The starting design is an 88-residue minibinder that lays its third and fourth helices against an Hpt domain-containing protein from Shinella sp.

Target sequence: MDMNEIKEIFFQECEEQLAELESGLLKLNDGDRDPETVNAVFRAVHSIKGGAGAFGLDDLVSFAHVFETTLDCVRSNKLEPTQDVLKVMLKSADVLADLTNAARDGGSVDEARSRTLIRELEALAHGEVPAAAEAPAPKPAAAAPKAAAPAPVAVEKPPVNDEGFQP

Starting design: SMSAEELLEKLRELIERLRREGYMSRRDGQEIFDLIREIGRKLGAEEAFAKMVEIDEEFMERGVSMRLFLDIMEARLDQLRRVYRRQQ

This is the structural model for those sequences.
């Protein structure tokens, strides 16, 4: 088996991991707070980082690392996955996909968008509020000013818990 | 010496045993990494999997849970199995 064949296996895995990442982020956006959902999202990004490192895909490694670090804050309960946070993460998943496809097929990537999301992810990891919305002076309630938690709107309800695997 | 197939089964059994026991030592983690590297060598993918292990080792120094660690190691096992099957 030559190195190009091994690299293609990596990119097929990345496609699967990108789908798992998006699916998990959408579940969180719909109100799922099962720790396993967060773990699955984190594993997907870490897996892409590992494969990218194996093949020297430095831009992909660098973005995945920042994304992974911010996801680790969610996994460790240092960052609440509010709607504003999840919006940044969904955009970051799109950039991760673009970087992966560019590495696979030689296409281009919007570097300014990637740099902007790196800054936003780093800000979230340091406990700063996302700038994505100029949230209306959080009138809801309370003036209980936590950094990142404006939307308890779990409106819809928890989806049925879809963990089908209880081992 | 063990075949790649035998080493893959050994790695699977080790991960499953650690999940069932609910605890692991640092030596257990090192044994997993050594198995991944050895299987990578037998499959002709030594450099790729050695680099993945380096990244995993660096991440472990941050203090991940045992469950998350084993989930990542199971993903490495699945990647090794994909390479193995392509060679069959």
């Amino acid at each position: 088996m030559d190195m190009n064949e091994i690299k293609e296996i990596f990119f097929q895995e990345c496609e699967e991991q990108l789908a798992e990442l998006e699916s998990g982020l959408l579940k969180l956006n719909d109100g799922d707070r099962d720790p396993e959902t967060v773990n699955a999202v984190f594993r997907a990004v870490h897996s892409i980082k590992g494969g990218a490192g194996a093949f020297g895909l430095d831009d992909l490694v660098s973005f995945a690392h920042v994304f992974e670090t911010t996801l680790d804050c969610v996994r460790s309960n240092k960052l609440e996955p509010t709607q504003d946070v999840l919006k940044v993460m969904l955009k970051s998943a799109d950039v991760l996909a673009d970087l992966t496809n560019a590495a696979r097929d030689g296409g281009s990537v919007d570097e300014a968008r990637s740099r902007t999301l790196i800054r936003e992810l780093e800000a979230l990891a340091h406990g700063e509020v996302p700038a994505a919305a100029e949230a209306p002076a959080p009138k809801p309630a309370a003036a209980a000013p936590k950094a990142a938690a404006p939307a308890p709107v779990a409106v819809e309800k928890p989806p049925v818990n879809d963990e089908g695997f209880q081992p | 010496s063990m075949s790649a197939e035998e080493l893959l089964e050994k790695l699977r059994e080790l991960i499953e045993r650690l999940r069932r026991e609910g605890y692991m030592s640092r030596r257990d983690g090192q044994e997993i990494f050594d198995l991944i590297r050895e299987i990578g060598r037998k499959l002709g993918a030594e450099e790729a999997f050695a680099k993945m292990v380096e990244i995993d080792e660096e991440f472990m120094e941050r203090g991940v849970s045992m469950r998350l660690f084993l989930d990542i190691m199971e993903a490495r096992l699945d990647q090794l199995r994909r390479v193995y099957r392509r060679q069959q």

Binder helix 3 covers target Phe42, His46, Gly50 and Ala54, while helix 4 runs from target Glu36 and Arg43 to Ile9 and Met1. All structures and binding effects described here are computed, not measured. Each step makes substitutions in the parent sequence, the best binder so far.

## Step 1: positions 48 and 67

The substitution p.Ala48Pro replaces a helix 3 residue that grazes target Ala54 and Phe55, and p.Lys67's predecessor in helix 4, an arginine salt-bridged to target Glu36, is exchanged by p.Arg67Lys. The pair is predicted to be favorable for binding and enters the parent sequence. The pose shifts, Lys67 keeps the bridge, and Pro48 rests against target Met3 and Phe55. This nonpolar contact may explain the gain, although neither substitution is tested alone.

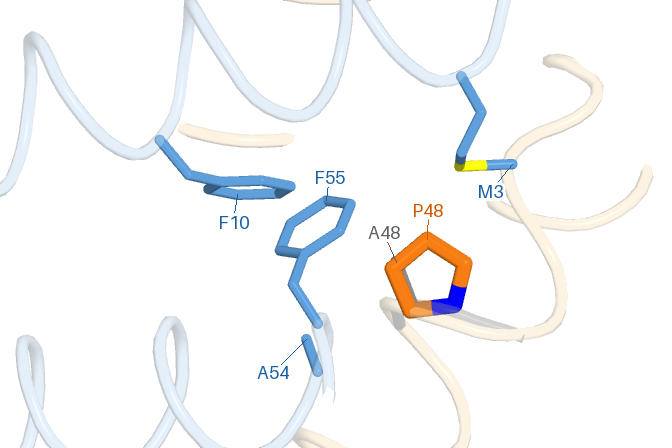
p.Ala48Pro near target Met3, Ala54 and Phe55, with the old binder overlaid on the new pose (old side chain gray, new orange, target blue). The close-ups each come from a single predicted structure, whose polar contacts are dashed; the text counts only contacts that most of the models share.

## Step 2: positions 22, 63 and 86

Two loop glycines change through p.Gly22Asn and p.Gly63Met; the first has no steady target contact and the second brushes target Arg75. In helix 4, p.Arg86Met replaces a side chain lying against target Met1 and Ile9. With these substitutions, the modelled complex seems far more loosely bound, and they are dropped. No reliable pose emerges, so contacts cannot explain the loss.

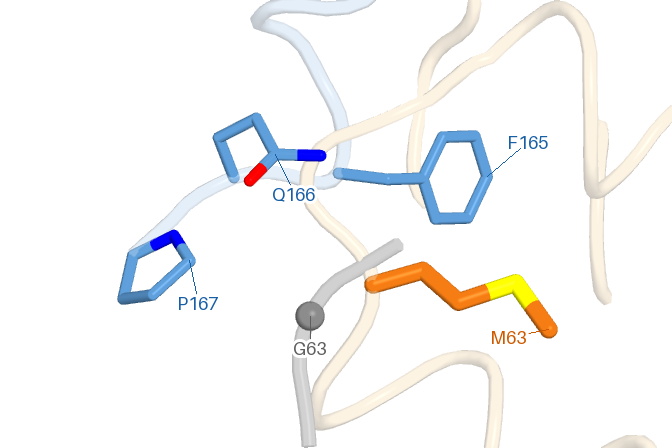
p.Gly63Met overlaid on the earlier pose, near target Phe165, Gln166 and Pro167.

## Step 3: positions 75, 79 and 83

Helix 4 receives p.Ala75Ile, p.Gln79Phe and p.Val83Ile. Ala75 has no steady partner, Gln79 contacts target Phe10 and hydrogen-bonds to Glu13, and Val83 only skims target Met1, Ile6 and Ile9. Put simply, the trio is predicted to make this binder stick more tightly, and it joins the parent sequence. Ile75 reaches target Arg43 and Ser47, Phe79 meets target Ile9, Phe10 and Phe55, and Ile83 covers target Ile6 and Ile9. Together, the larger nonpolar side chains probably bury more of this largely hydrophobic surface.

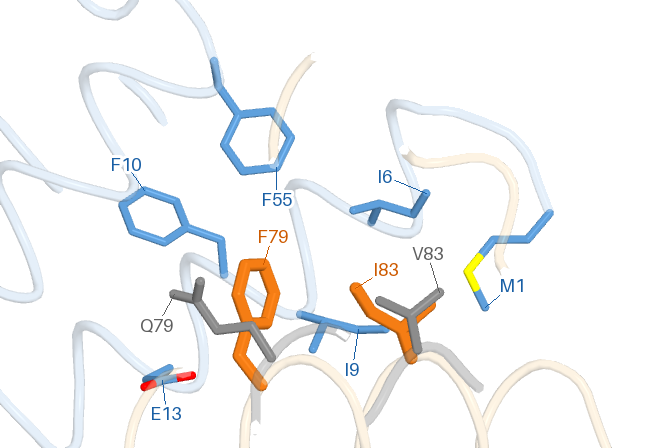
p.Gln79Phe and p.Val83Ile near target Ile6, Ile9, Phe10, Glu13 and Phe55.

## Step 4: positions 64, 67 and 79

Here p.Val64Ile enlarges a loop residue lightly touching target Arg75, Phe165 and Gln166. In helix 4, p.Lys67Glu reverses the charge facing target Glu36, and p.Phe79Gln removes the ring from target Ile9, Phe10 and Phe55. The set is computed to be strongly unfavorable for binding and is rejected. Ile64 stays peripheral, Glu67 loses the salt bridge, and Gln79 merely grazes target Glu13. Lost charge pairing and lost hydrophobic burial may both contribute.

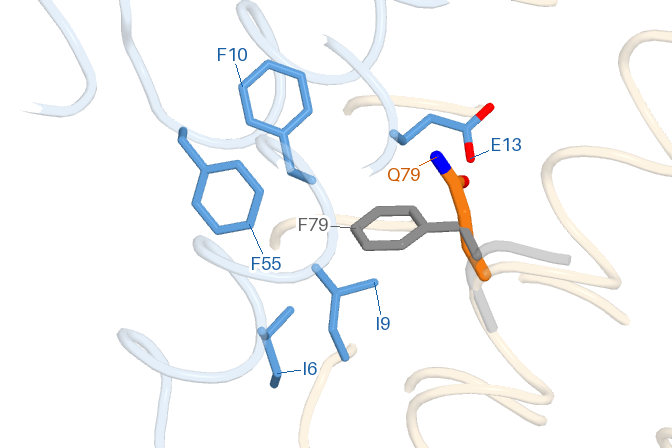
p.Phe79Gln near target Ile9, Phe10, Glu13 and Phe55.

## Step 5: positions 52, 62 and 76

In helix 3, p.Met52Leu alters a residue resting on target Gly50 and Ala54, and p.Arg62Tyr one brushing target Phe42, Glu68 and Asp72. In helix 4, p.Arg76Ser replaces a hydrogen-bond donor to the target's Ser47 backbone. The predicted complex seems more loosely bound, so the parent sequence stands. Leu52 retains only faint contact, Tyr62 skims target Pro150 and Ala151, and Ser76 loses the bond. Branched leucine may fit this flat patch less well than flexible methionine.

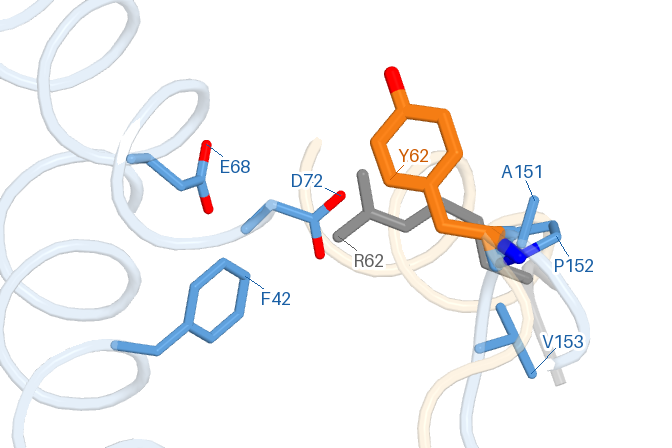
p.Arg62Tyr near target Phe42, Glu68, Asp72 and Ala151.

## Step 6: positions 26 and 44

The helix 2 substitution p.Arg26Leu and the loop substitution p.Gly44Pro affect marginal contacts, with target Asn161, Asp162 and Gly164 and with target Met3 and Ile6, respectively. The pair is expected to make the binder stick less tightly and is discarded. Both new residues remain marginal, but the pose shifts and binder Met24, Met60 and Phe69 leave target Phe165. Proline may restrict a loop that needs glycine's freedom.

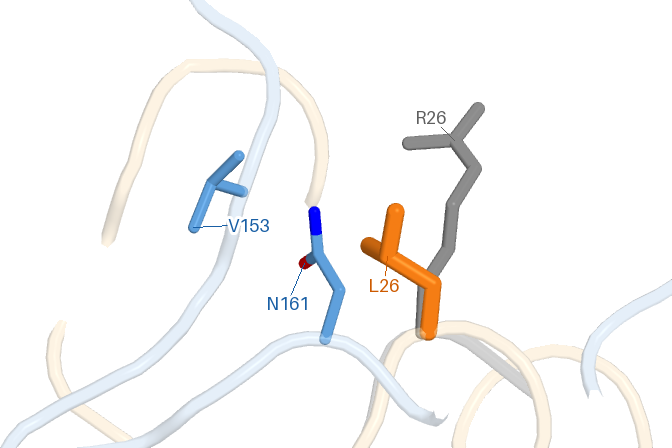
p.Arg26Leu near target Val153 and Asn161, with the old binder overlaid on the new pose.

## Step 7: positions 48 and 78

In helix 3, p.Pro48Arg replaces the ring against target Met3, Ala54 and Phe55, while in helix 4 p.Asp78Asn removes a negative charge near target Glu16. The pair is predicted to be neutral for binding and is not retained. Arg48 keeps those partners and hydrogen-bonds to the target's Ala54 backbone, and Asn78 has no steady contact. Any benefit may be offset as binder Met52 leaves target Ala54 and binder Phe79 leaves target Phe55.

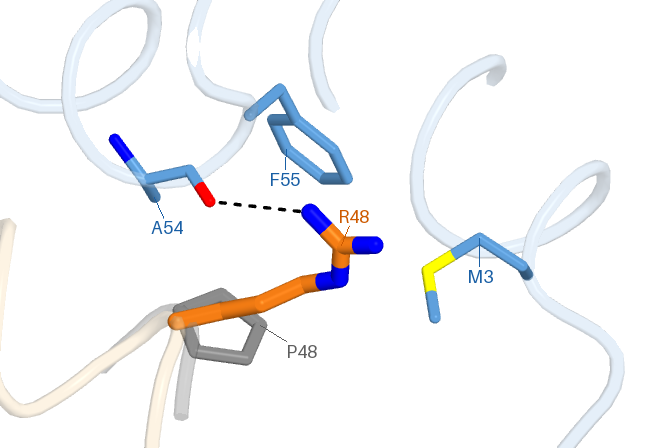
p.Pro48Arg near target Met3, Ala54 and Phe55.

## Step 8: positions 58 and 79

The substitution p.Glu58Trp enlarges a helix 3 residue grazing target Ala148 and Ala149, and p.Phe79Arg puts a charge against target Ile9, Phe10 and Phe55. With both, the computed complex seems much more loosely bound, and neither is kept. The binder moves, placing Trp58 on target Leu26 and Lys27 and salt-bridging Arg79 to target Asp94. As in step 4, losing the aromatic ring plausibly removes a hydrophobic anchor.

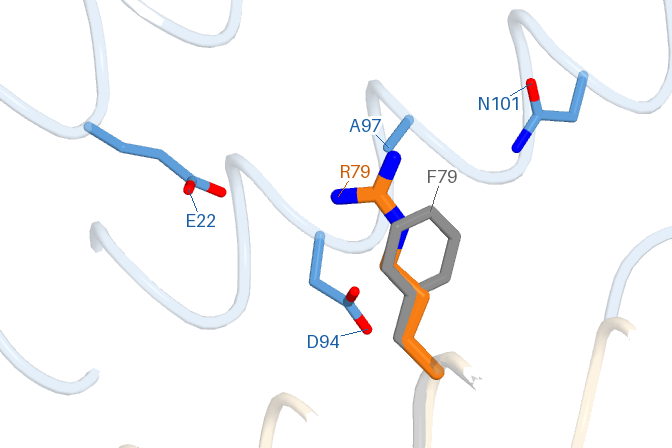
p.Phe79Arg near target Glu22, Asp94, Ala97 and Asn101, with the old binder overlaid on the new pose.

## Step 9: position 12

In helix 1, p.Arg12Glu reverses the charge of a residue without steady target contact. Put simply, the binder is predicted to stick much as before, and the parent sequence is unchanged. Glu12 also lies away from the target, which probably explains the tolerance.

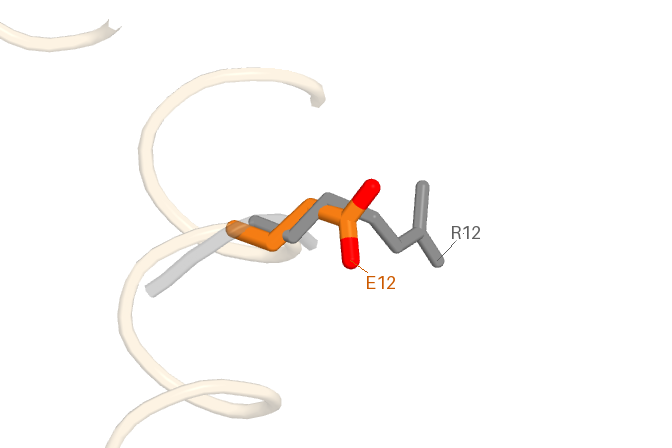
p.Arg12Glu, with no target residue close enough to be drawn.

## Step 10: positions 44, 56 and 87

The loop substitution p.Gly44His, beside target Met3 and Ile6, accompanies p.Asp56Gln in helix 3, at the hydrogen bond to target His46, and p.Gln87Phe in helix 4, against target Met1. The combination is predicted to be highly unfavorable for binding and is set aside. His44 meets target Met1, Gln56 keeps the bond, and Phe87 covers target Met1, Glu5 and Ile6. However, binder Met52 leaves target Gly50 and binder Arg86 leaves target Met1. The contacts do not readily explain so large a loss.

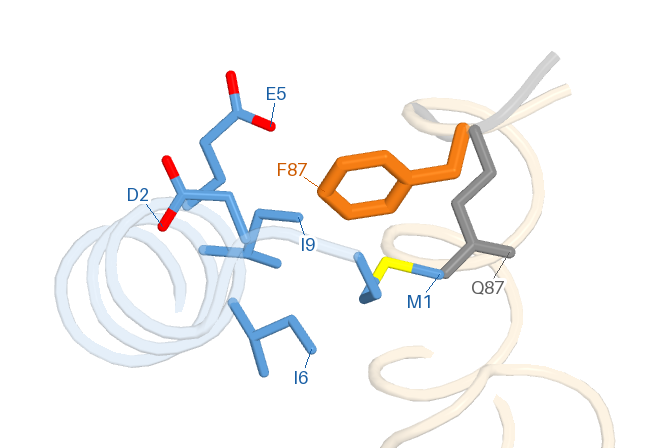
p.Gln87Phe near target Met1, Glu5, Ile6 and Ile9.

## Step 11: positions 25 and 76

Here p.Ser25Asn changes a loop residue brushing target Phe165, and p.Arg76Asn replaces the helix 4 donor to the target's Ser47 backbone. The modelled complex seems about as tightly bound, and the parent sequence stays. Asn25 remains peripheral and Asn76 loses the hydrogen bond. That bond therefore appears dispensable, suggesting that its loss alone does not explain step 5.

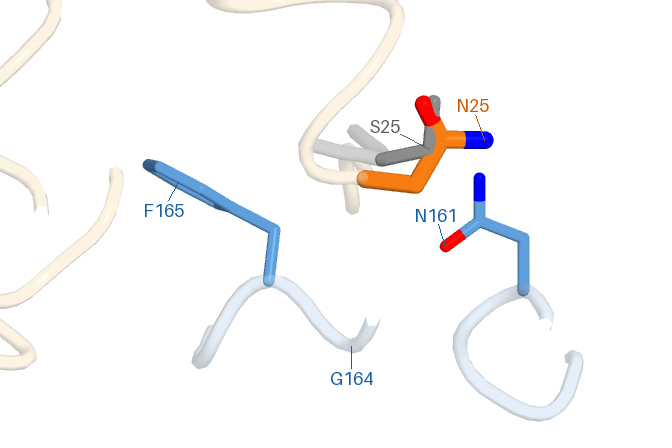
p.Ser25Asn near target Asn161, Gly164 and Phe165.

## Step 12: positions 56 and 75

In helix 3, p.Asp56Ser shortens the hydrogen-bond partner of target His46; in helix 4, p.Ile75Gln makes the contact with target Arg43 and Ser47 polar. The pair is expected to make the binder stick far less tightly and is rejected. Ser56 hardly reaches the histidine. Gln75 still contacts target Arg43 and hydrogen-bonds to Ser47, but binder Phe79 leaves target Phe55 and binder Ile83 leaves target Ile9. The new bond apparently cannot repay these losses.

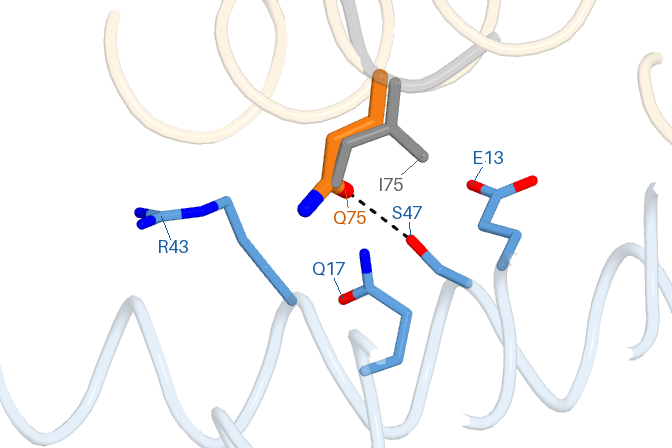
p.Ile75Gln near target Glu13, Gln17, Arg43 and Ser47.

## Step 13: positions 69 and 72

In helix 4, p.Phe69Ala removes a ring resting on target Phe165, and p.Ile72Asp replaces a side chain against target Arg43 and His46. The pair is computed to be unfavorable for binding and is dropped. Ala69 loses contact, and Asp72 only brushes target Arg43, His46 and Ser47. Nonpolar bulk seems more useful here than a charge complementary to the arginine.

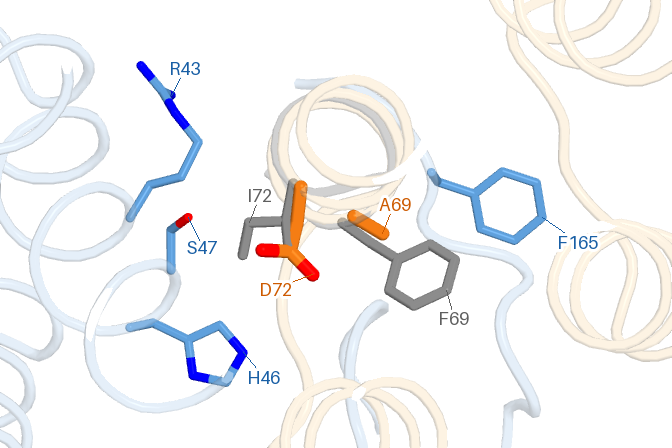
p.Ile72Asp and p.Phe69Ala near target Arg43, His46, Ser47 and Phe165.

## Step 14: position 63

The substitution p.Gly63Gln adds a side chain to a loop residue grazing target Val160 and Gln166. The predicted complex seems about as tightly bound, so the parent sequence keeps glycine. Gln63 finds no steady partner. Losing this glycine is thus unlikely, by itself, to explain step 2.

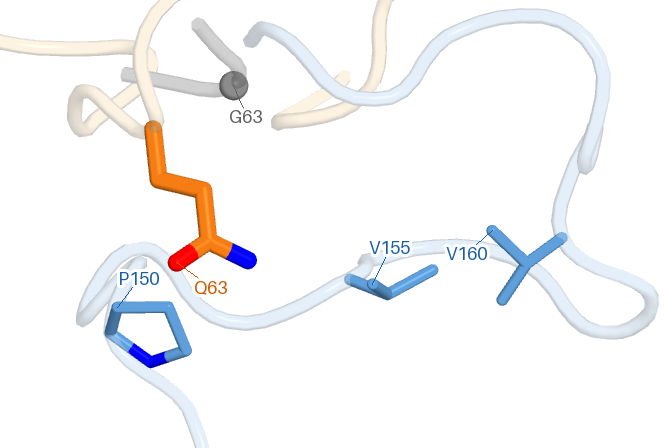
p.Gly63Gln near target Pro150, Val155 and Val160.

## Step 15: position 23

In a loop, p.Tyr23Glu replaces a ring lying against target Glu163. The binder is predicted to stick much as before, and the substitution is not adopted. Glu23 makes no steady contact, suggesting that the tyrosine's contact contributes little.

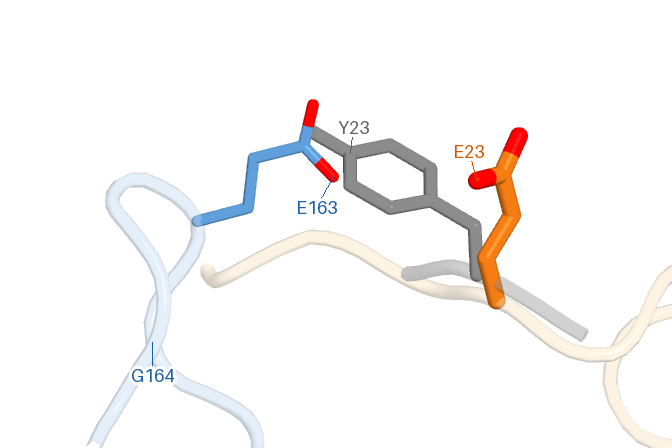
p.Tyr23Glu near target Glu163 and Gly164.

## Step 16: position 59

In helix 3, p.Phe59Leu shrinks the side chain against target Phe42 and His46. It is predicted to be favorable for binding and enters the parent sequence. Leu59 keeps both partners, while binder Glu58 gains a salt bridge to target Lys49 and binder Arg62 settles against target Phe42. The smaller side chain may let its neighbors seat more closely.

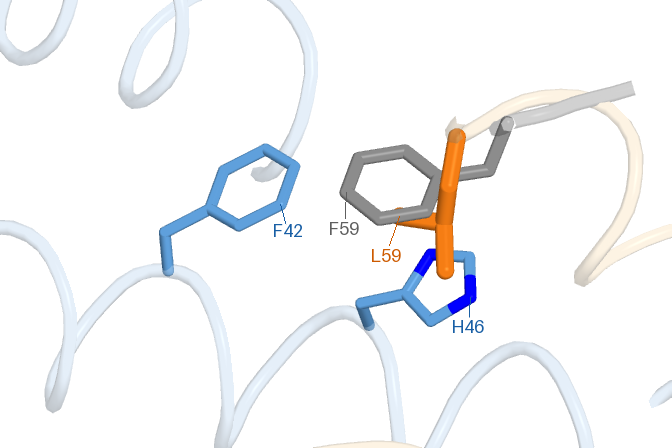
p.Phe59Leu near target Phe42 and His46.

## What the predictions favor

The best design carries p.Ala48Pro, p.Phe59Leu, p.Arg67Lys, p.Ala75Ile, p.Gln79Phe and p.Val83Ile. It is predicted to bind far better than the start, with a confidently modelled interface.

Final design: SMSAEELLEKLRELIERLRREGYMSRRDGQEIFDLIREIGRKLGAEEPFAKMVEIDEELMERGVSMKLFLDIMEIRLDFLRRIYRRQQ

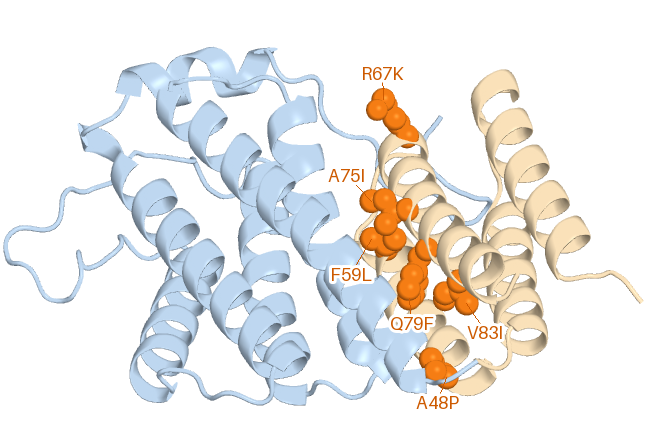
The final complex, with the target pale blue, the binder pale orange and side chains differing from the start as orange spheres.

The predictions favor a nonpolar face on binder helix 4: Ile72 and Ile75 against target Arg43 and its neighbors, Phe79 against target Ile9, Phe10 and Phe55, and Ile83 against target Ile6. In helix 3 they favor proline, or perhaps arginine, at 48, flexible Met52 over target Gly50 and Ala54, and leucine rather than phenylalanine at 59, the only gain isolated to one substitution.

Polar contacts complete the modelled interface: binder Asp56 with target His46, binder Glu58 with target Lys49, binder Arg62 with target Glu68 and Asp72, binder Lys67 with target Glu36, binder Asp71 with target Arg43, and binder Arg82 with target Glu16. Binder positions 12, 23 and 63 appear tolerant.

The predictions argue against polar or charged side chains at binder positions 72, 75 and 79, an acid at 67, and replacing Gly44 or Asp56, although each of these cautions rests on substitutions made in combination.